# Shaping a nanobody against ferrous iron transport protein A

The target is ferrous iron transport protein A, a small protein associated with bacterial iron uptake.

Target sequence: MLKEVTTHTTRIRAISQLHRGDEIEARLSVGPAYDDVVIRRGQVQETAPGIGVVWIMDHASGMRKAINTDECSVWRVA

Starting nanobody: QVQLQESGGGLVQAGGSLRLSCAASGITLSNNIVAWYRQTPGKQRERIAIILPDGTTYYVDSVKGRFTISRDDAKNTMYLQMNSLIPEDTAVYYCNLIDINSPDLRWFWGRGTQVTVSS

This is the structural model for those sequences.
Amino acid sequence: MLKEVTTHTTRIRAISQLHRGDEIEARLSVGPAYDDVVIRRGQVQETAPGIGVVWIMDHASGMRKAINTDECSVWRVA
Amino acid sequence: QVQLQESGGGLVQAGGSLRLSCAASGITLSNNIVAWYRQTPGKQRERIAIILPDGTTYYVDSVKGRFTISRDDAKNTMYLQMNSLIPEDTAVYYCNLIDINSPDLRWFWGRGTQVTVSS
Repeated sequence: MLKEVTTHTTRIRAISQLHRGDEIEARLSVGPAYDDVVIRRGQVQETAPGIGVVWIMDHASGMRKAINTDECSVWRVA
Repeated sequence: QVQLQESGGGLVQAGGSLRLSCAASGITLSNNIVAWYRQTPGKQRERIAIILPDGTTYYVDSVKGRFTISRDDAKNTMYLQMNSLIPEDTAVYYCNLIDINSPDLRWFWGRGTQVTVSS
């Protein structure tokens, strides 16, 4: 699942900005001189803003997966 | 039960070398993101080296050229080869794994191993 970042994306800093059906990717920073690494990509199914979690339908596996926004950055695909 | 166990830390003279190991059980390293962190008292833990499932590696500038992260898939063990050590490398070194293969994006940590570099 380690892939190049998608172009035309917007950083999401608050889970309240996400809606069911949004296409997102979770990115891990690997250093200031390098592009981020995409670790999960999928369509938003559910959010829990109070605990900082988003559940997606993961495109790579076809399975429901969690993204903890405290552990990576979240970007919405345009 | 996922467990990460560091070994190979100790006291070493400046200019010397040391090889840290991180043996994993309950999870496969090669399918996941694995990294070495270090922490000195009073400072935040910093990631100094990372290896991705495809073998791509990244390093912070302060260790680039001196440290090498590697992985032995047959032994399910990650390594940090530390050359040209300086007193500023003194820290507790932690093994880290990000489980990108489970439904939860879970982070696992070892207990740490002390490295002390004397002048």

The site spans strands and loops, combining nonpolar target residues such as L2, L28, V30 and I39 with charged R40 and E71. Numbering is sequential along each chain, without an antibody scheme. All structures and binding effects here are computed, and none is measured.

Every substitution is in the nanobody. Each mutant is built on and compared with the reference, the best design so far.

## 1. W107F

In CDR3, W107 rests against target L28 and E71 and hydrogen-bonds to E71. Can phenylalanine stand in?

Prediction: The substitution is predicted to be neutral and is not kept. F107 still meets E71, but the hydrogen bond and L28 contact disappear, apparently at little cost here.

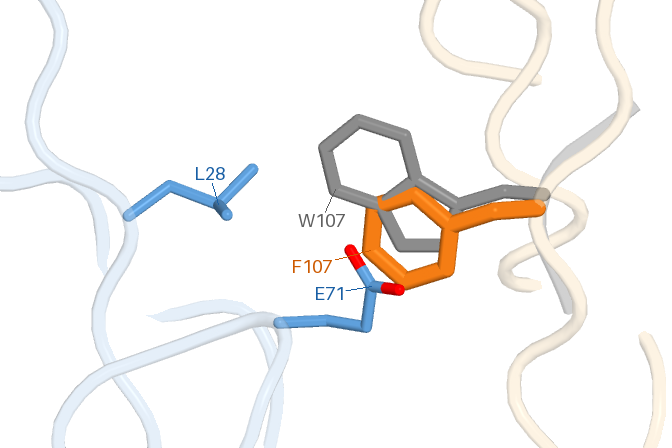
W107F near target L28 and E71, with the old side chain gray, the new one orange and target residues blue. Only one of the repeated predictions is pictured each time, with dashes for its possible hydrogen bonds; the description keeps to bonds found in a majority of the models.

## 2. Y59F

Y59 in CDR2 only grazes target Y34. Does its hydroxyl matter?

Prediction: Binding is expected to stay about the same, and Y59 remains. F59 makes no lasting target contact, suggesting that this side chain is peripheral.

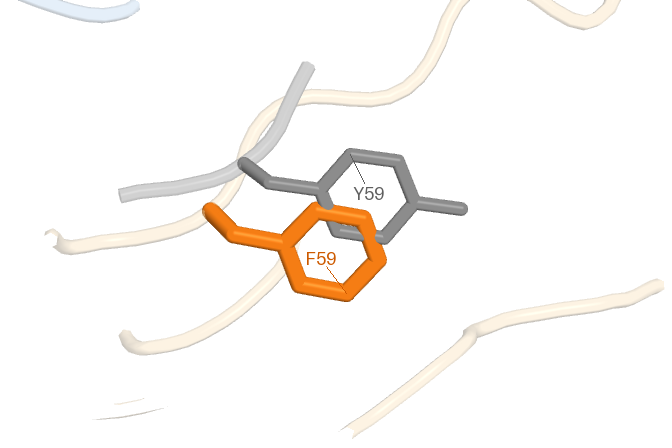
Y59F, with no target residue close enough to draw.

## 3. Y58W+S102K+P103I

Y58 in CDR2 lies against target V30 and Y34. In CDR3, the S102 and P103 backbones hydrogen-bond to target R40, and P103 also bonds to the target A66 backbone. What happens when all three change?

Prediction: This mutant is expected to be a weaker binder and is dropped. It has no reliable modelled pose, so contacts cannot identify the cause.

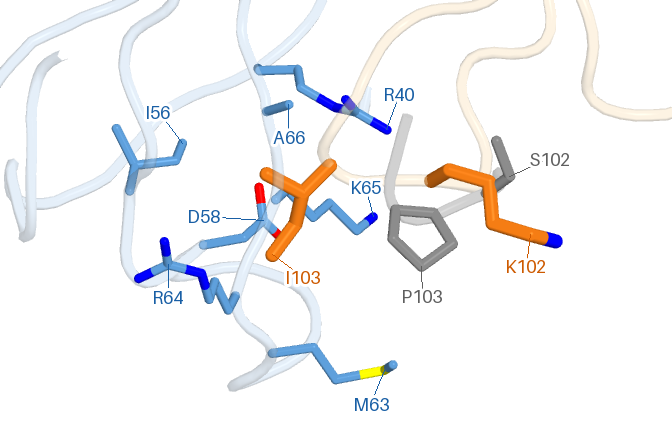
P103I and S102K laid onto the reference pose, near target R40, R64, K65 and A66.

## 4. L52F+Y58W+D104E

In CDR2, L52 touches target L2 and V37, while Y58 meets target V30 and Y34. D104 in CDR3 brushes target R40 and A66. Is there room for larger residues?

Prediction: The combination is predicted to weaken binding and is set aside. Its pose is uncertain. Both this mutant and the previous one contain Y58W, but neither isolates it.

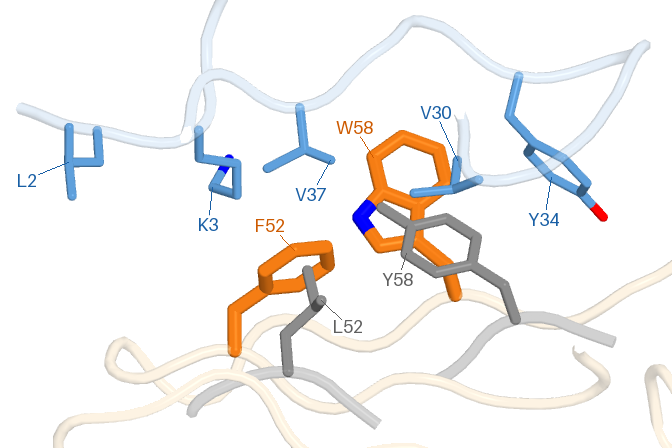
Y58W and L52F near target L2, V30, Y34 and V37.

## 5. S102G

S102 bonds to target R40 through its backbone. What does removing the side chain do?

Prediction: S102G is predicted to strengthen binding and becomes the reference. The bond persists, and binder I100 gains contact with target I39. Glycine's small size and backbone freedom may let the loop settle closer.

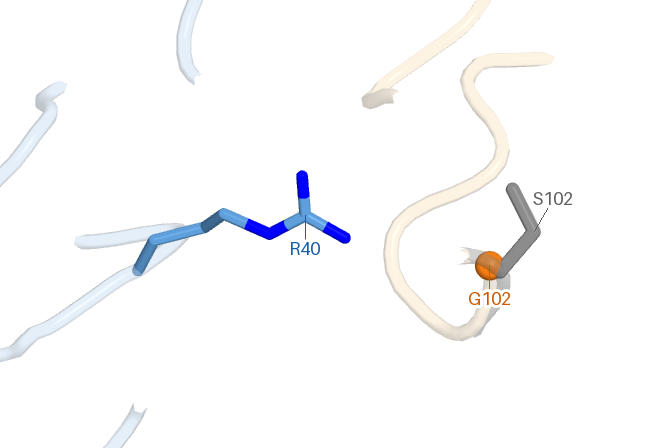
S102G beside target R40.

## 6. D104F

D104 makes only glancing contact with target R40 and A66. How does an aromatic ring compare?

Prediction: The mutant is expected to be a stronger binder and is the new reference. F104 packs against target W55 and A66, probably covering nonpolar surface that suits aspartate poorly. Other contacts shift too, with binder Y58 reaching target V37 and L105 trading target R40 for E71.

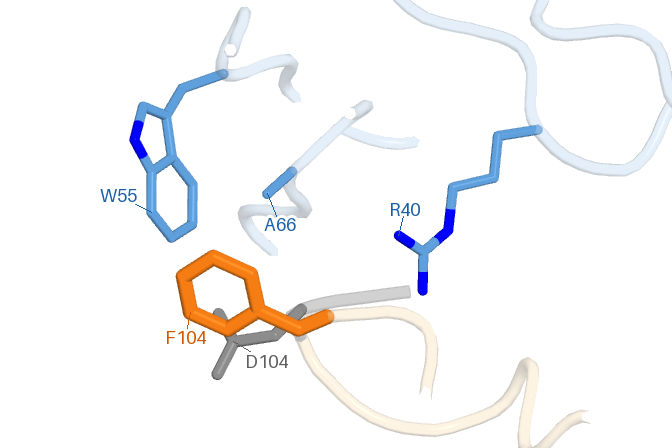
D104F among target R40, W55 and A66.

## 7. L52V+Y58L+L105F

L52 contacts target L2 and V37, Y58 covers target V30, Y34 and V37, and L105 in CDR3 meets target I39 and E71. Can other nonpolar shapes serve?

Prediction: The set is predicted to be strongly deleterious and is discarded. V52 loses target L2 and L58 loses target Y34. F105 touches target I39 and R40, while the P103 bond to R40 disappears. Poorer shape matching is plausible, though the substitutions cannot be separated.

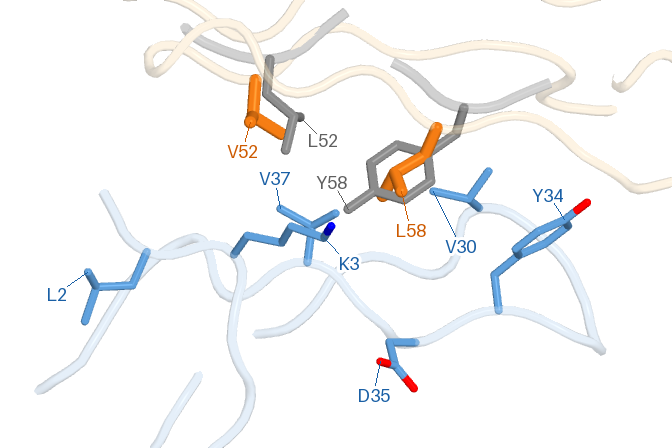
Y58L and L52V near target L2, V30, Y34 and V37.

## 8. T57A+Y58F+P103V

T57 in CDR2 has no persistent target contact, Y58 covers target V30, Y34 and V37, and P103 bonds to target R40 and A66. How does this trio fare?

Prediction: It is predicted to be beneficial, and all three substitutions enter the reference. A57 stays clear of the target, and F58 retains V30 and Y34. V103 keeps both bonds and adds packing against target W55, while the binder N101 backbone bonds to target K65. A better-seated CDR3 could explain the gain, but no substitution can be credited alone.

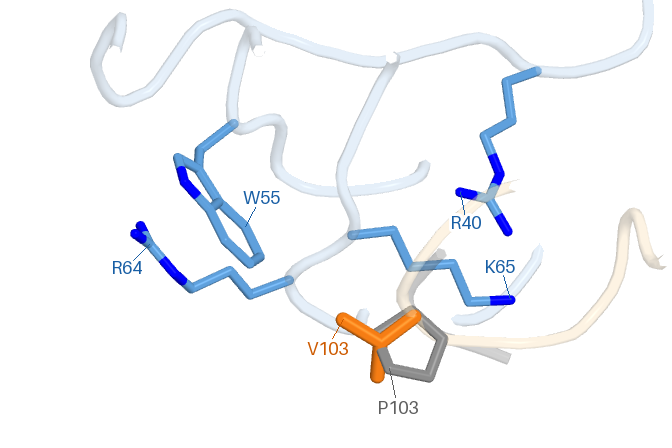
P103V near target R40, W55, R64 and K65.

## 9. F104Y

F104 sits against target W55 and A66. What does a hydroxyl add?

Prediction: Little change in binding is expected, so F104 stays. Tyrosine keeps the same partners, suggesting that the ring does the work.

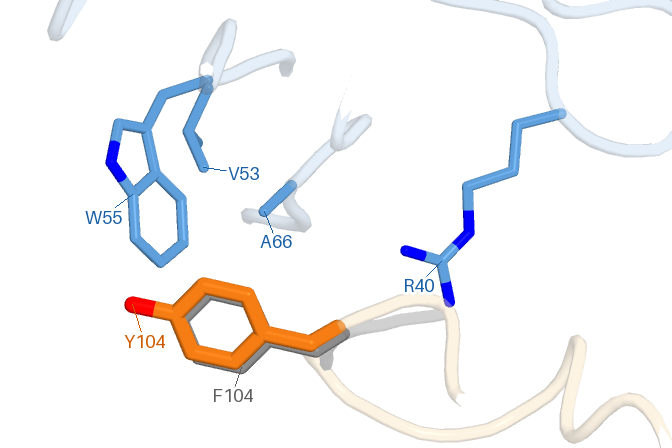
F104Y near target R40, V53, W55 and A66.

## 10. G102E

The G102 backbone bonds to target R40. Does a negative charge suit this position?

Prediction: G102E is predicted to weaken binding and is not adopted. The bond survives, but no salt bridge appears. Binder I100 loses target I39 and L105 loses R40, so the side chain may displace the loop.

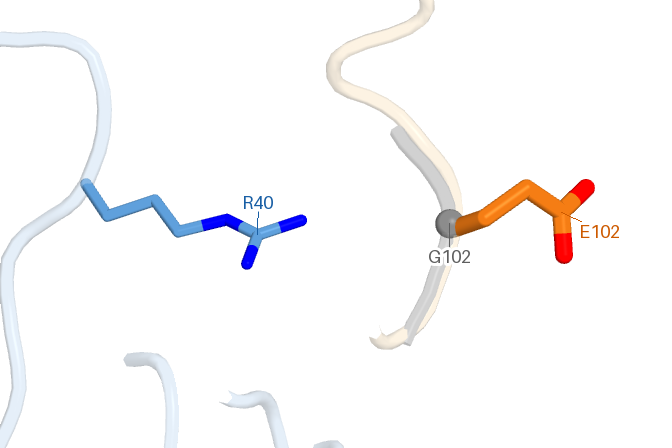
G102E beside target R40.

## 11. N101D

N101 in CDR3 bonds to target K65 through its backbone. What about aspartate next to this lysine?

Prediction: The effect is predicted to be neutral, and N101 remains. D101 makes the same bond, which needs no particular side-chain charge.

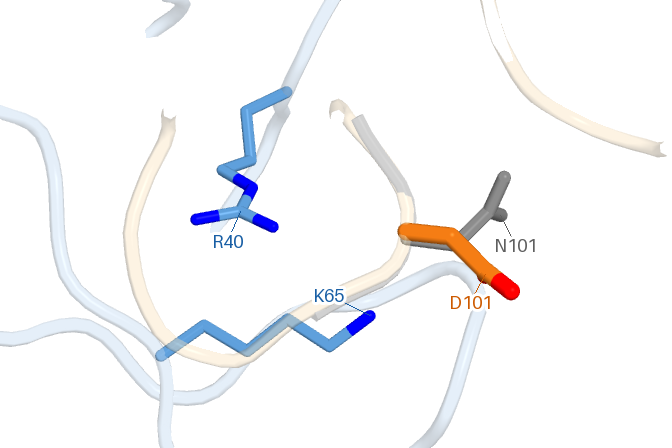
N101D near target R40 and K65.

## 12. W107F

W107 now packs only against target E71. How does phenylalanine fare in this reference?

Prediction: This time the mutant is expected to be a weaker binder, so W107 stays. F107 still touches E71, leaving the loss unexplained by contacts. A substitution's effect can evidently depend on the surrounding design.

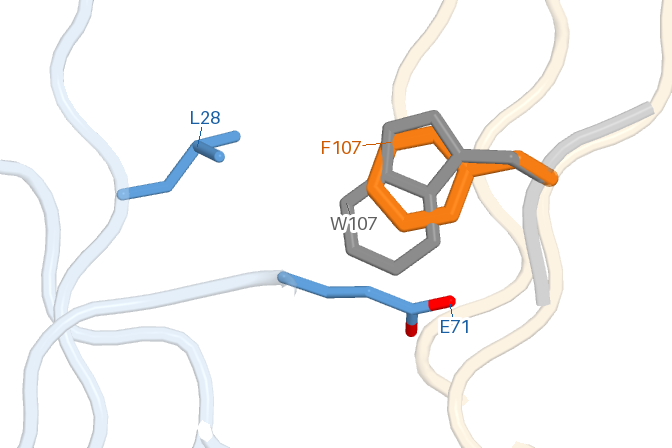
W107F near target L28 and E71.

## 13. N101Q

N101 reaches target K65 with its backbone. Does a longer amide change anything?

Prediction: Binding is expected to be essentially unchanged, and the reference stands. Q101 preserves the bond, again suggesting that the side chain matters little.

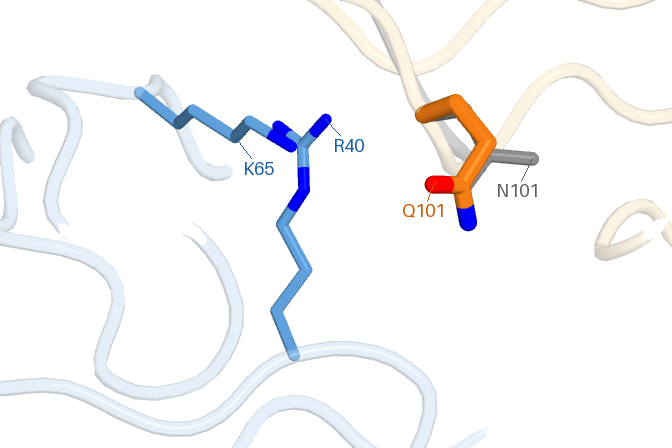
N101Q near target R40 and K65.

## 14. V103W+F104Y+W107N

V103 and F104 both contact target W55 and A66, V103 also bonds to target R40, and W107 leans on target E71. What follows from redistributing the rings?

Prediction: The mutant is expected to be a much weaker binder and is dropped. W103 keeps its backbone bonds and N107 hydrogen-bonds to E71, but neither W103 nor Y104 packs against W55. Since F104Y alone is predicted to be neutral, the other substitutions or their combination are likelier causes.

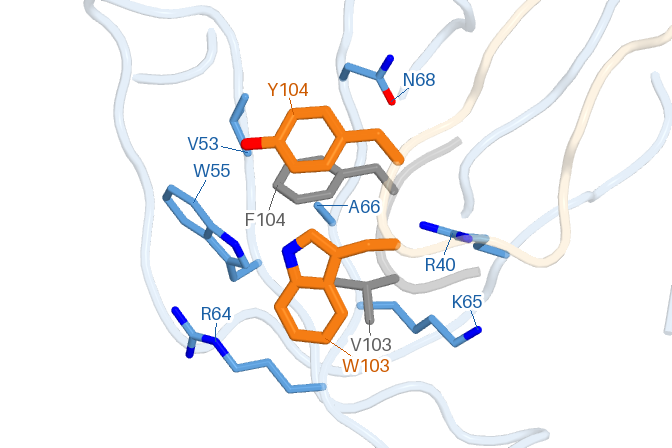
V103W and F104Y near target R40, W55, A66 and N68.

## 15. F58Y+F104A+W107F

F58 lies against target V30 and Y34, F104 against target W55 and A66, and W107 against target E71. What do these changes do together?

Prediction: They are predicted to be deleterious, and none is kept. Y58 and F107 retain their partners, whereas A104 loses W55 and only skims target R40 and A66. The missing ring probably contributes, although W107F alone is also predicted to weaken binding.

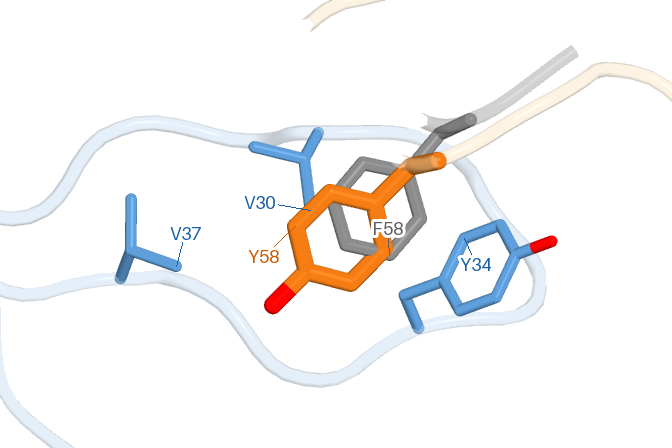
F58Y near target V30, Y34 and V37.

## 16. G102R

G102 offers only backbone to target R40. How does a positive side chain fare?

Prediction: G102R is predicted to weaken binding, so glycine stays. The bond holds, but binder I100, N101 and L105 lose contact with target I39, K65 and R40, respectively. With glutamate also disfavored, bulk or lost flexibility seems a better explanation than charge.

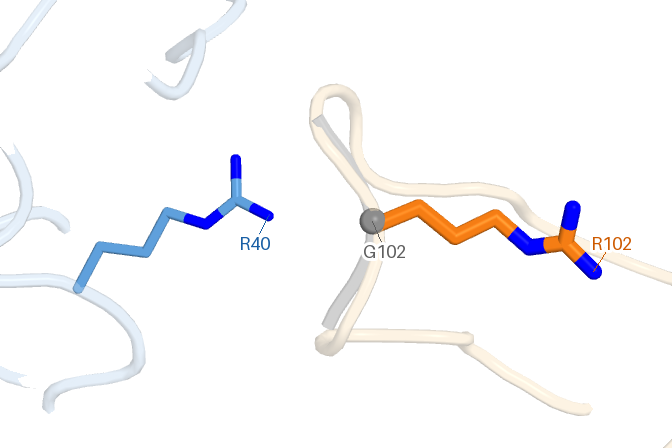
G102R beside target R40.

## 17. L105T

L105 nestles against target I39 and R40. Can a small polar residue replace it?

Prediction: A weaker binder is expected, and L105 remains. T105 hydrogen-bonds to target E71 but gives up both packing partners, apparently a poor trade.

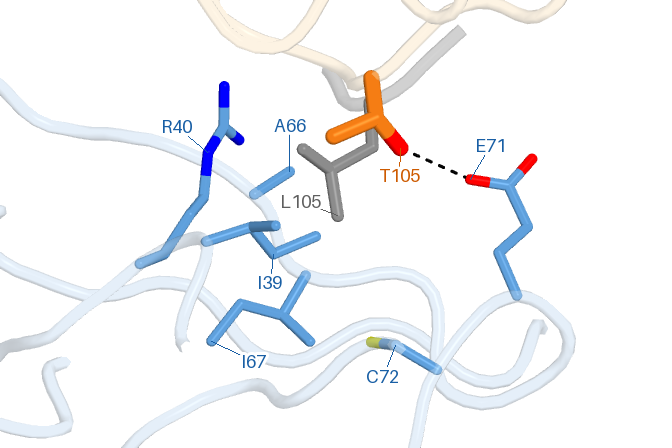
L105T near target I39, R40, E71 and C72.

## 18. F58V

F58 contacts target V30 and Y34. Is a smaller nonpolar group enough?

Prediction: The substitution is predicted to be deleterious and is not retained. V58 touches both residues but probably covers them less fully. In CDR3, I100 also loses target I39 and N101 loses target K65.

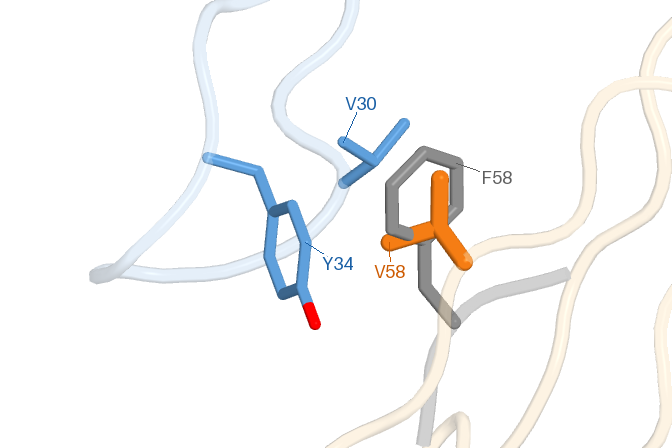
F58V beside target V30 and Y34.

## 19. L105I

L105 packs against target I39 and R40. Does the branching of its side chain matter?

Prediction: L105I is predicted to be neutral, leaving the reference unchanged. Isoleucine keeps both contacts, suggesting that size and nonpolar character count more than branching.

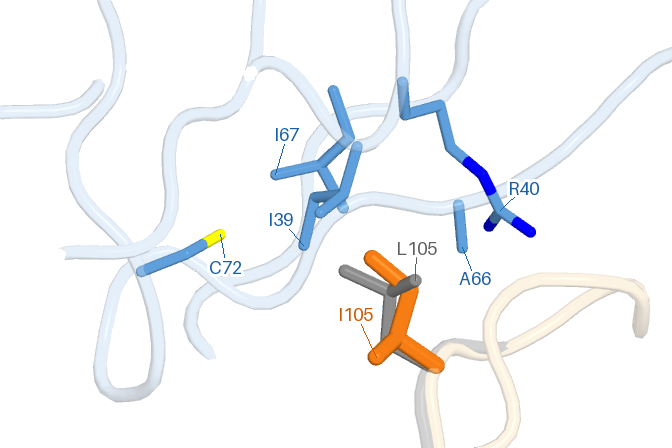
L105I near target I39, R40, A66 and I67.

## The resulting design

The best design is mutant 8, carrying T57A+Y58F+S102G+P103V+D104F. It is expected to be a much stronger binder than the starting nanobody, and its interface is modelled with confidence.

Final nanobody: QVQLQESGGGLVQAGGSLRLSCAASGITLSNNIVAWYRQTPGKQRERIAIILPDGTAFYVDSVKGRFTISRDDAKNTMYLQMNSLIPEDTAVYYCNLIDINGVFLRWFWGRGTQVTVSS

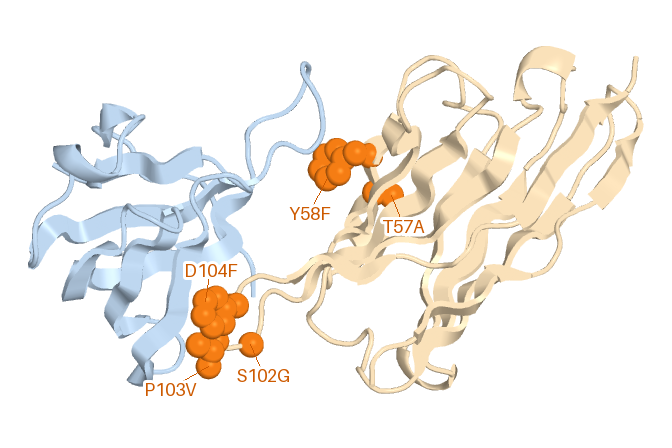
The final complex, with the target pale blue, the binder pale orange and side chains that differ from the start as orange spheres.

## What this target wants

The predictions favor a CDR3 whose backbone, at positions 100 to 103, hydrogen-bonds to target R40, K65 and A66. Glycine is preferred at 102, while 101 accepts asparagine, aspartate or glutamine. Around these bonds they favor nonpolar packing: phenylalanine or tyrosine at 104 against target W55 and A66, leucine or isoleucine at 105 against target I39 and R40, and tryptophan at 107 against target E71. Valine at 103 also reaches W55, though its benefit is not isolated.

In CDR2, the predictions favor an aromatic ring at 58 over valine for covering target V30 and Y34. Binder I33, I50, L52, P53 and I100 supply further nonpolar contacts, and framework R47 and K64 hydrogen-bond to target S29 and Y34, but none of these is tested alone.

The predictions argue against long charged side chains at 102, aspartate at 104, and trading the packing at 105 for a hydrogen bond. Tryptophan at 58 or 103 appears only in disfavored combinations, so it warrants caution.